The target was a DUF4252 domain-containing protein from Bacteroidota, or possibly one domain of it, and the binder was a 63-residue minibinder.

Target sequence: MKPIILSIYFLLATTAFTFGQGKTASQTKTMIDLYFSRYSDEPKYEVNTMGEAMVKRTNEMGMWAHPSIARIMKQVKVYKYLNFNSSAQHSEEIVSQIDKAVNKGNLYKEYFRWELNDRTSSVVYTRGKENIVTEVVYFTISAKKIHVSCYVGDNIDLESIRSLVSNK

Starting binder: MKKKKELTEEEIKYLISLAKILKHQNGNNSEIALNRVAKFIRYDYPDLSDEYVKRVIQIIRSS

Backbone model:
Amino acid sequence: MKPIILSIYFLLATTAFTFGQGKTASQTKTMIDLYFSRYSDEPKYEVNTMGEAMVKRTNEMGMWAHPSIARIMKQVKVYKYLNFNSSAQHSEEIVSQIDKAVNKGNLYKEYFRWELNDRTSSVVYTRGKENIVTEVVYFTISAKKIHVSCYVGDNIDLESIRSLVSNK
Amino acid sequence: MKKKKELTEEEIKYLISLAKILKHQNGNNSEIALNRVAKFIRYDYPDLSDEYVKRVIQIIRSS
């Protein structure tokens, strides 16, 4: 390949790796894509995606130190996370907006909710059909920060999800 | 088959994304993430020198 083509290929492959995995592996959008893109102007807004090739590679190399993460990542094709900063009042508004979107939709079910105190909480949502889970969302809210992790696969088993919520 | 002596800008951007994900999953601990990225680089690109890998890690750390 010519140098110009390689540069375009890398930009397209990085975009297509992130975006193409999103389009090819999942014509299905994650909760980040569906409910959180509206916050793209928030401070420190950061989205990162790990596509199927990278997930496979990191699993082969044993790169996940936390046992619960290592377990779920073996069943994952795409991992996507979002971080952004928000004020305490704005974070409460965002939580309310997400709760409303989940309750109105048919896509996600709340699996587990944990609260450390009145200012920090975590929610796990699942998405899928019949007894097959295809997306697990770990949503953590604190007074100043929003964290969202989406684990996307073909069949994420219940023990992986239980392990994720038990060992956090 | 040519032995790879350098990473492209695109490969480095890919490794920066990996480092951010690993940091996120390890309690925002940058040093754990960077150590894991160094392991990844040495595994996938075994012909890169240790000095060069250290320079790449410095770039990723400052990104």

The target's site spanned strands carrying E46, N48, M50, Y79, Y81 and H147, helices carrying M54, R57, T58, M61 and I69, and a loop from G62 to H66. Every structure and binding outcome here came from a prediction model, and none was measured. The starting binder, which had no reliable pose, was the first working design.

## Step 1: Positions 20, 43 and 44

K20R+Y43K+D44E performed on a par with the start in silico and was not kept. In its model, binder R20 and E44 formed salt bridges with target E46 and R57, while binder K43 lay against target M61. These contacts did not add up to an advantage.

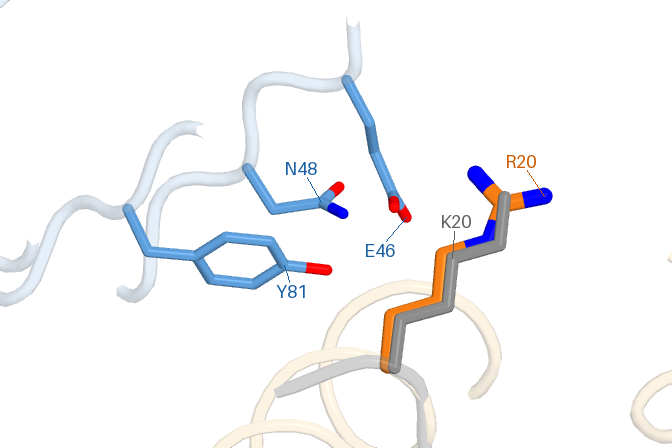
K20R is shown near target E46, N48 and Y81, with the old side chain gray, the new one orange and the target's residues blue. Here and below, any dashes link polar atoms that lie close in one sampled model; the description keeps to bonds found in a majority of the models.

## Step 2: Positions 10, 17 and 40

E10I+S17H+F40Y underperformed the start in silico and was dropped. Neither design had a dependable pose, so contacts could not explain the difference.

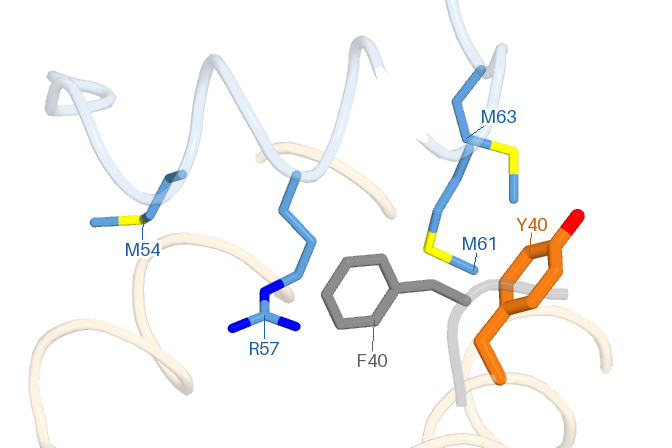
F40Y is shown with target M54, R57, M61 and M63.

## Step 3: Position 40

F40Y alone outperformed the start in silico and became the working design. The binder now had a defined pose, with Y40 of its second helix packed against target R57, T58 and M63. Tyrosine keeps the ring and adds a hydroxyl, which may suit this partly polar patch. The previous loss therefore probably involved E10I, S17H or both.

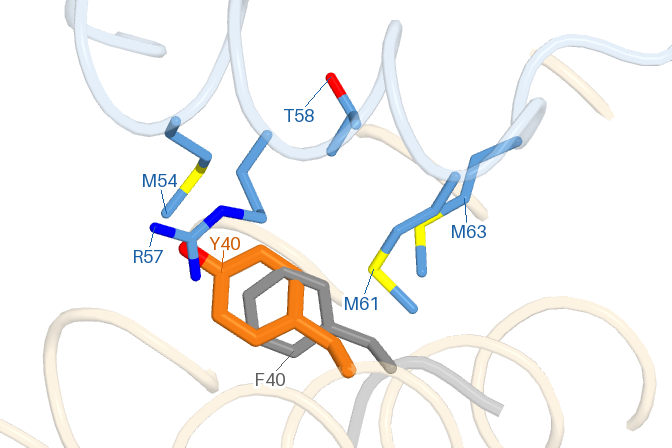
F40Y is shown among target M54, R57, T58, M61 and M63.

## Step 4: Positions 10, 39 and 40

E10Q+K39T+Y40W underperformed the working design in silico and was set aside. The larger W40 additionally reached target M54 and M61, but binder K20 lost its packing on target N48, and binder I21 lost target W64. Binder H24 traded its hydrogen bond to target H147 for bonds to Y79 and S149. Gains on one helix may have come at the other's expense.

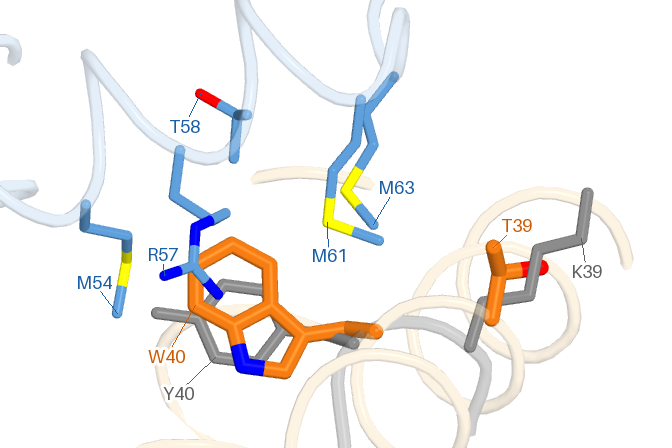
Y40W and K39T are shown beside target M54, R57, T58, M61 and M63.

## Step 5: Positions 10, 11 and 18

With E10V+E11Y+L18W, the binder underperformed by a wide margin in silico, and the swaps were discarded. No reliable pose remained. In the first helix, L18 had packed on target M54, while E10 and E11 had no steady partners. Tryptophan may have been too bulky at 18.

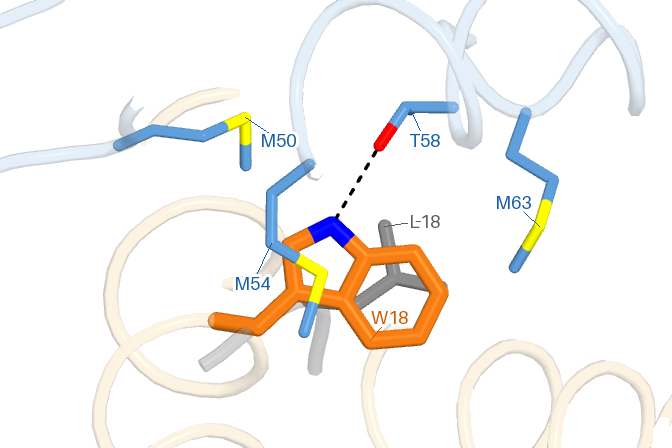
L18W is shown near target M50, M54, T58 and M63.

## Step 6: Positions 13, 14 and 25

K13R+Y14F+Q25R also underperformed heavily in silico and was rejected. Binder Y14 had hydrogen-bonded to the backbone of target M54, and binder Q25 had packed on target W64 and I69 while bonding to Y79. Putting a charge in that largely nonpolar patch could help explain why the pose became uncertain.

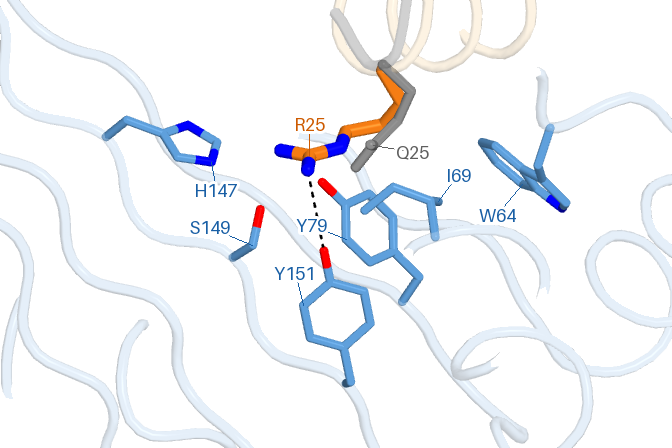
Q25R is shown with target W64, I69, Y79 and Y151.

## Step 7: Positions 11, 22 and 43

E11I+L22P+Y43E underperformed in silico, leaving the working design unchanged. Binder L22 had rested on target M63 and W64, and binder Y43 on target R57 and M61. The variant had no clear pose, perhaps because proline, lacking a backbone amide hydrogen, disturbed the first helix.

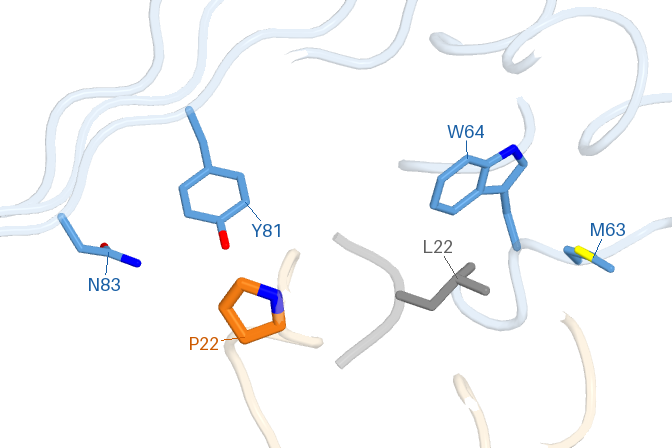
L22P is shown near target M63 and W64.

## Step 8: Position 10

E10V alone matched the working design in silico and was not adopted. Neither side chain touched the target steadily, although binder Y40 picked up target M61. This tolerance suggested that E11Y or L18W mattered more in step 5.

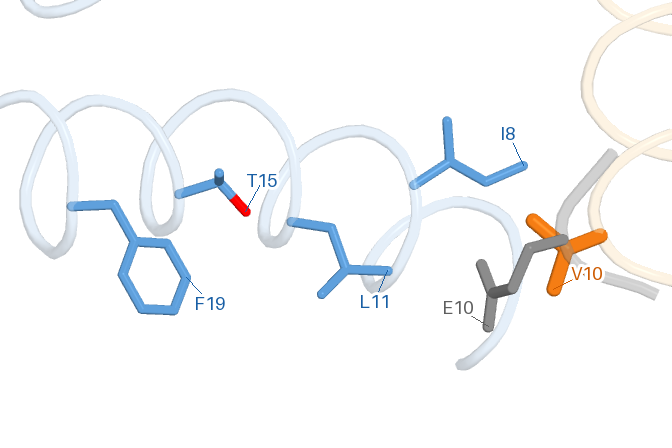
E10V is shown with target I8, L11, T15 and F19.

## Step 9: Positions 10, 11 and 20

The combination E10M+E11F+K20Q underperformed in silico and was abandoned. Binder K20 had formed a salt bridge with target E46 and packed on N48. Neutral glutamine cannot supply that charge pairing, a possible reason the model could no longer place the binder with confidence.

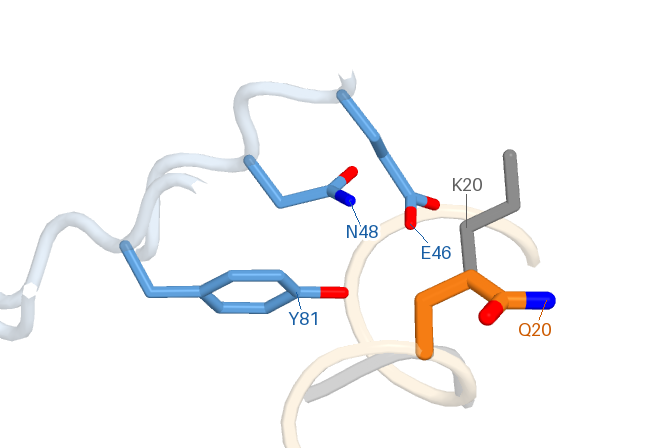
K20Q is shown beside target E46, N48 and Y81.

## Step 10: Positions 11, 14 and 21

E11F+Y14W+I21N underperformed sharply in silico and was not retained. Binder I21 had sat at the heart of the interface, against target N48, M50, W64, Y79 and Y81. Polar asparagine probably suited that pocket poorly, though the other swaps could also have helped unsettle the pose.

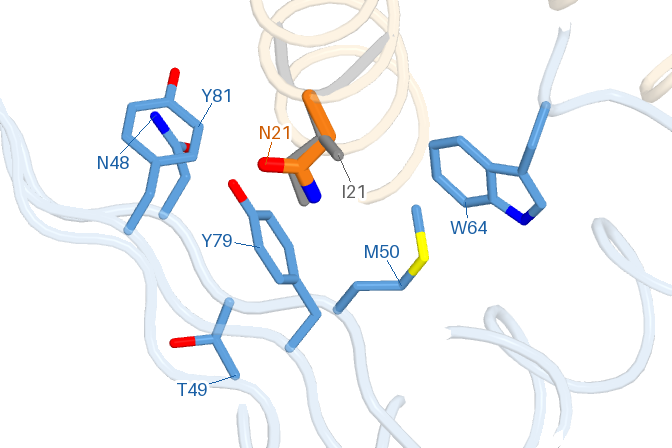
I21N is shown among target N48, M50, W64, Y79 and Y81.

## Step 11: Position 39

K39R by itself greatly underperformed in silico, so the working design kept its lysine. K39 had only grazed target M61, and arginine preserved the charge, yet the pose became unreliable. The contacts offered no explanation.

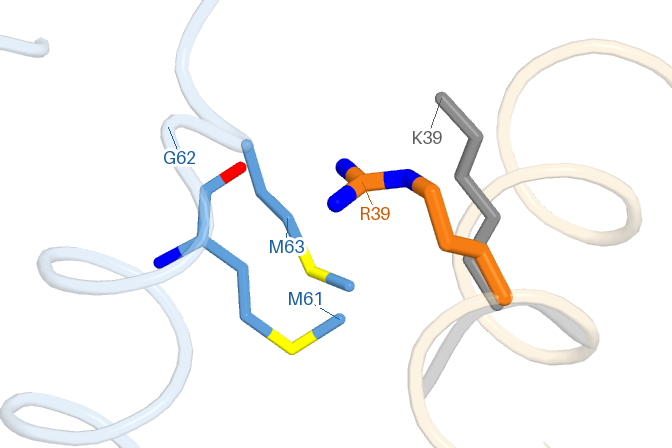
K39R is shown near target M61, G62 and M63.

## Step 12: Positions 10, 11 and 17

E10Q+E11K+S17P was discarded after underperforming severely in silico. Binder S17 had merely brushed target N48 and T49, but it lay within the first helix. Proline there may have distorted the support for K20 and I21, consistent with the lack of a settled pose.

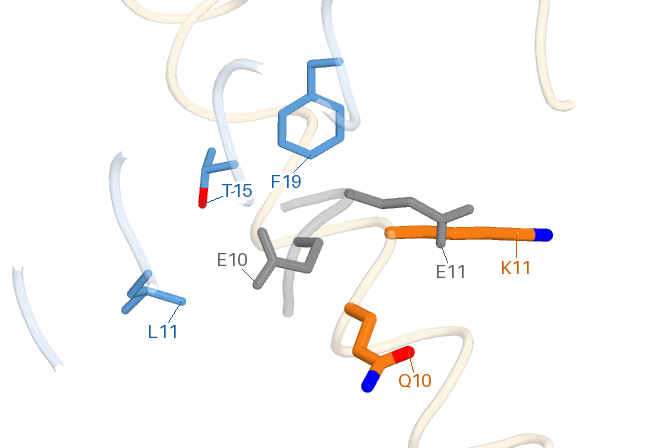
E10Q and E11K are shown with target L11, T15 and F19.

## Step 13: Positions 10, 11 and 43

E10R+E11W+Y43F underperformed in silico and was passed over. Of these binder residues, only Y43 had steady contacts, with target R57 and M61. Phenylalanine retained the ring, so those contacts did not readily account for the uncertain pose.

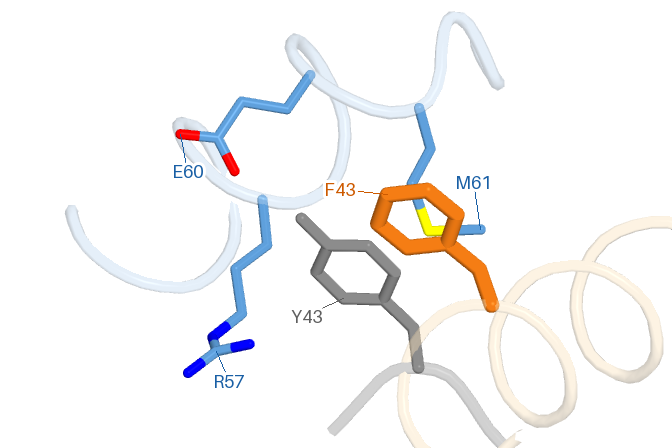
Y43F is shown beside target R57, E60 and M61.

## Step 14: Positions 25, 35 and 39

Q25L+N35K+K39R outperformed the working design by a wide margin in silico and replaced it. Binder L25 kept packing on target W64 and I69, and exchanged the hydrogen bond to Y79 for packing, plausibly a better fit for these hydrophobic neighbours. Binder N26 gained packing on target W64 and a bond to the M63 backbone.

Binder K35 had no steady partner, and R39 only skimmed target M61. Since K39R alone had fared badly, its companions probably offset or altered its effect.

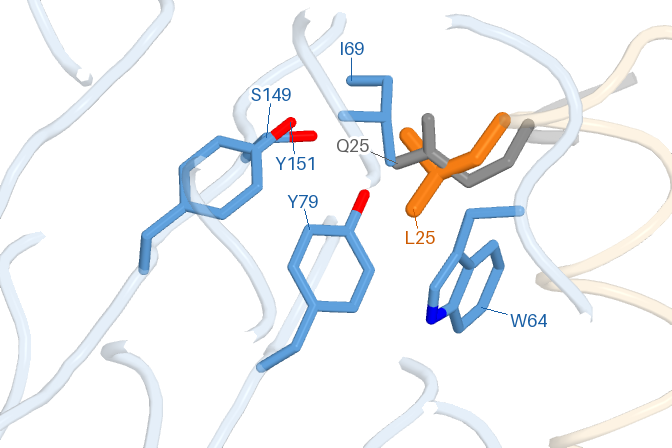
Q25L is shown among target W64, I69, Y79 and Y151.

## Step 15: Positions 14, 36 and 43

Y14E+R36S+Y43G outperformed the new working design in silico and was carried forward. Binder position 14, by now only lightly engaged, stayed marginal. S36 gave up most of the arginine's contact with target M63, and G43 lost the tyrosine's hydrogen bond to target E60 and most of its packing on M61.

These losses did not explain the gain. Smaller side chains may have let the second helix settle, as binder R39 now packed on target M61 and M63 and bonded to the M61 backbone.

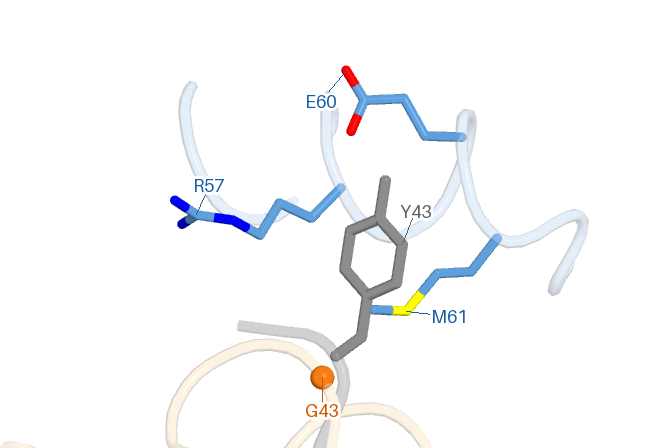
Y43G is shown near target R57, E60 and M61.

## Step 16: Positions 18, 26 and 39

L18I+N26L+R39V underperformed drastically in silico and was rejected. Binder N26 had hydrogen-bonded to the backbone of target M63 and A65, and binder R39 to that of M61. Leucine and valine side chains cannot make such bonds, which may explain why no trustworthy pose emerged.

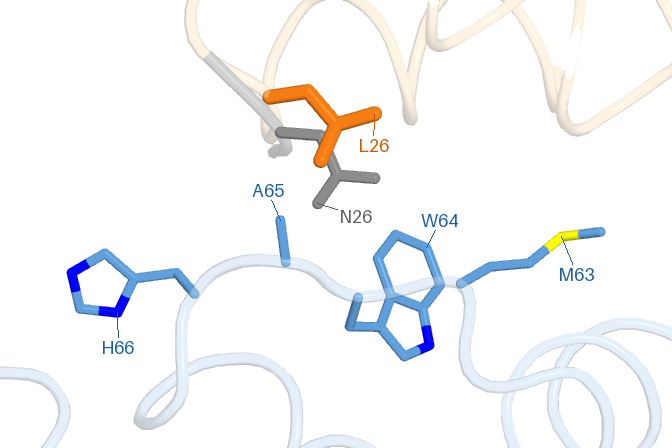
N26L is shown beside target M63, W64, A65 and H66.

## Step 17: Positions 14, 18 and 39

For E14I+L18V+R39E, the result was underperformance in silico, and the working design stood. Binder V18 kept target M54 and added M50, while I14 had no steady contact. Binder E39 still packed on target M61 but lost M63 and the backbone bond, as a carboxylate cannot donate to a carbonyl. Binder I21 also lost target W64, so weaker contact with the loop was a plausible cause.

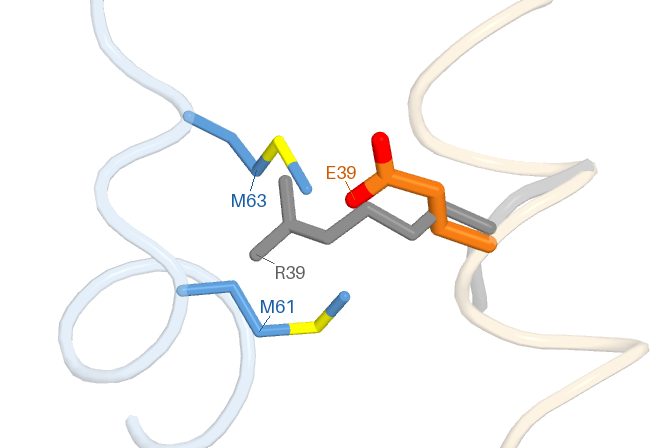
R39E is shown with target M61 and M63.

## Step 18: Positions 24, 28 and 44

H24V+N28Y+D44E outperformed the working design in silico and took its place. Binder V24 exchanged the histidine's hydrogen bond to target H147 for packing on Y81. Binder E44 kept the salt bridge to target R57 and, being longer, also packed against it. In a binder loop, Y28 lightly touched target M63 and A65. The added packing may have helped, but no swap could be credited alone.

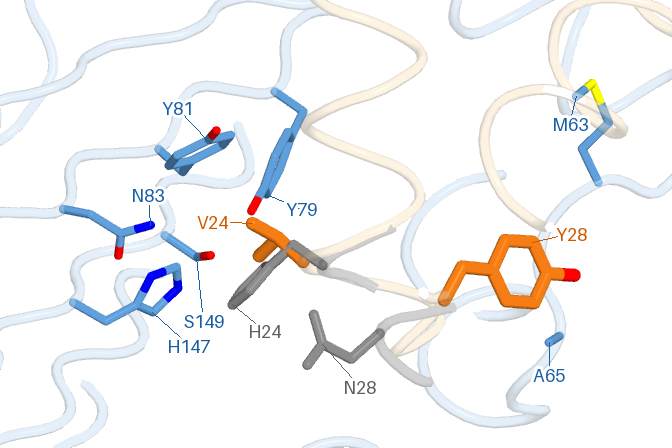
H24V and N28Y are shown near target M63, A65, Y81 and H147.

## What the predictions favored

The design from step 18 was the best overall, far outperforming the start in silico with a confidently predicted interface.

Final binder: MKKKKELTEEEIKELISLAKILKVLNGYNSEIALKSVARYIRGEYPDLSDEYVKRVIQIIRSS

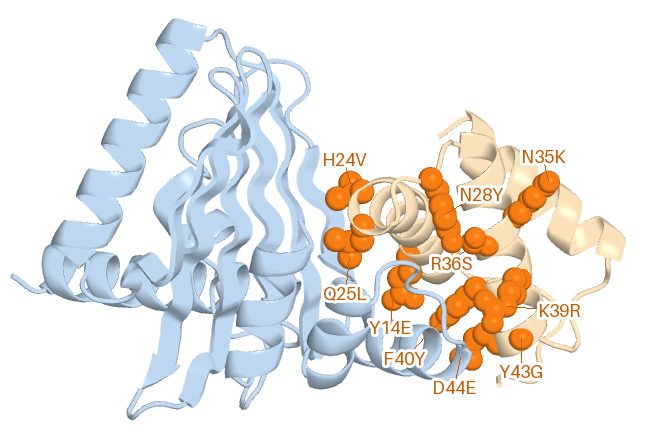
The whole final complex is shown with the target pale blue, the binder pale orange and side chains that differ from the start as orange spheres.

On the binder's first helix, the predictions favored a nonpolar face of L18, I21, L22, V24 and L25 over target M50, M54, M63, W64, I69, Y79 and Y81. Polar binder residues bordered it: small S17 bonded to target N48, positive K20 paired with target E46, and N26 bonded to the target's loop backbone.

On the second helix, they favored tyrosine at 40, the only swap that helped by itself, against target M54, R57, T58, M61 and M63. A tiny G43 and an acidic E44 met target R57. Binder R39 bonded to the target's M61 backbone, but arginine there was accepted only alongside other swaps.

The predictions argued against prolines in the first helix, great bulk at binder position 18, a polar residue at 21, a positive charge at 25, and removing the charge at 20 or the hydrogen bond donors at 26 and 39. Each warning came from combined swaps and remained an inference.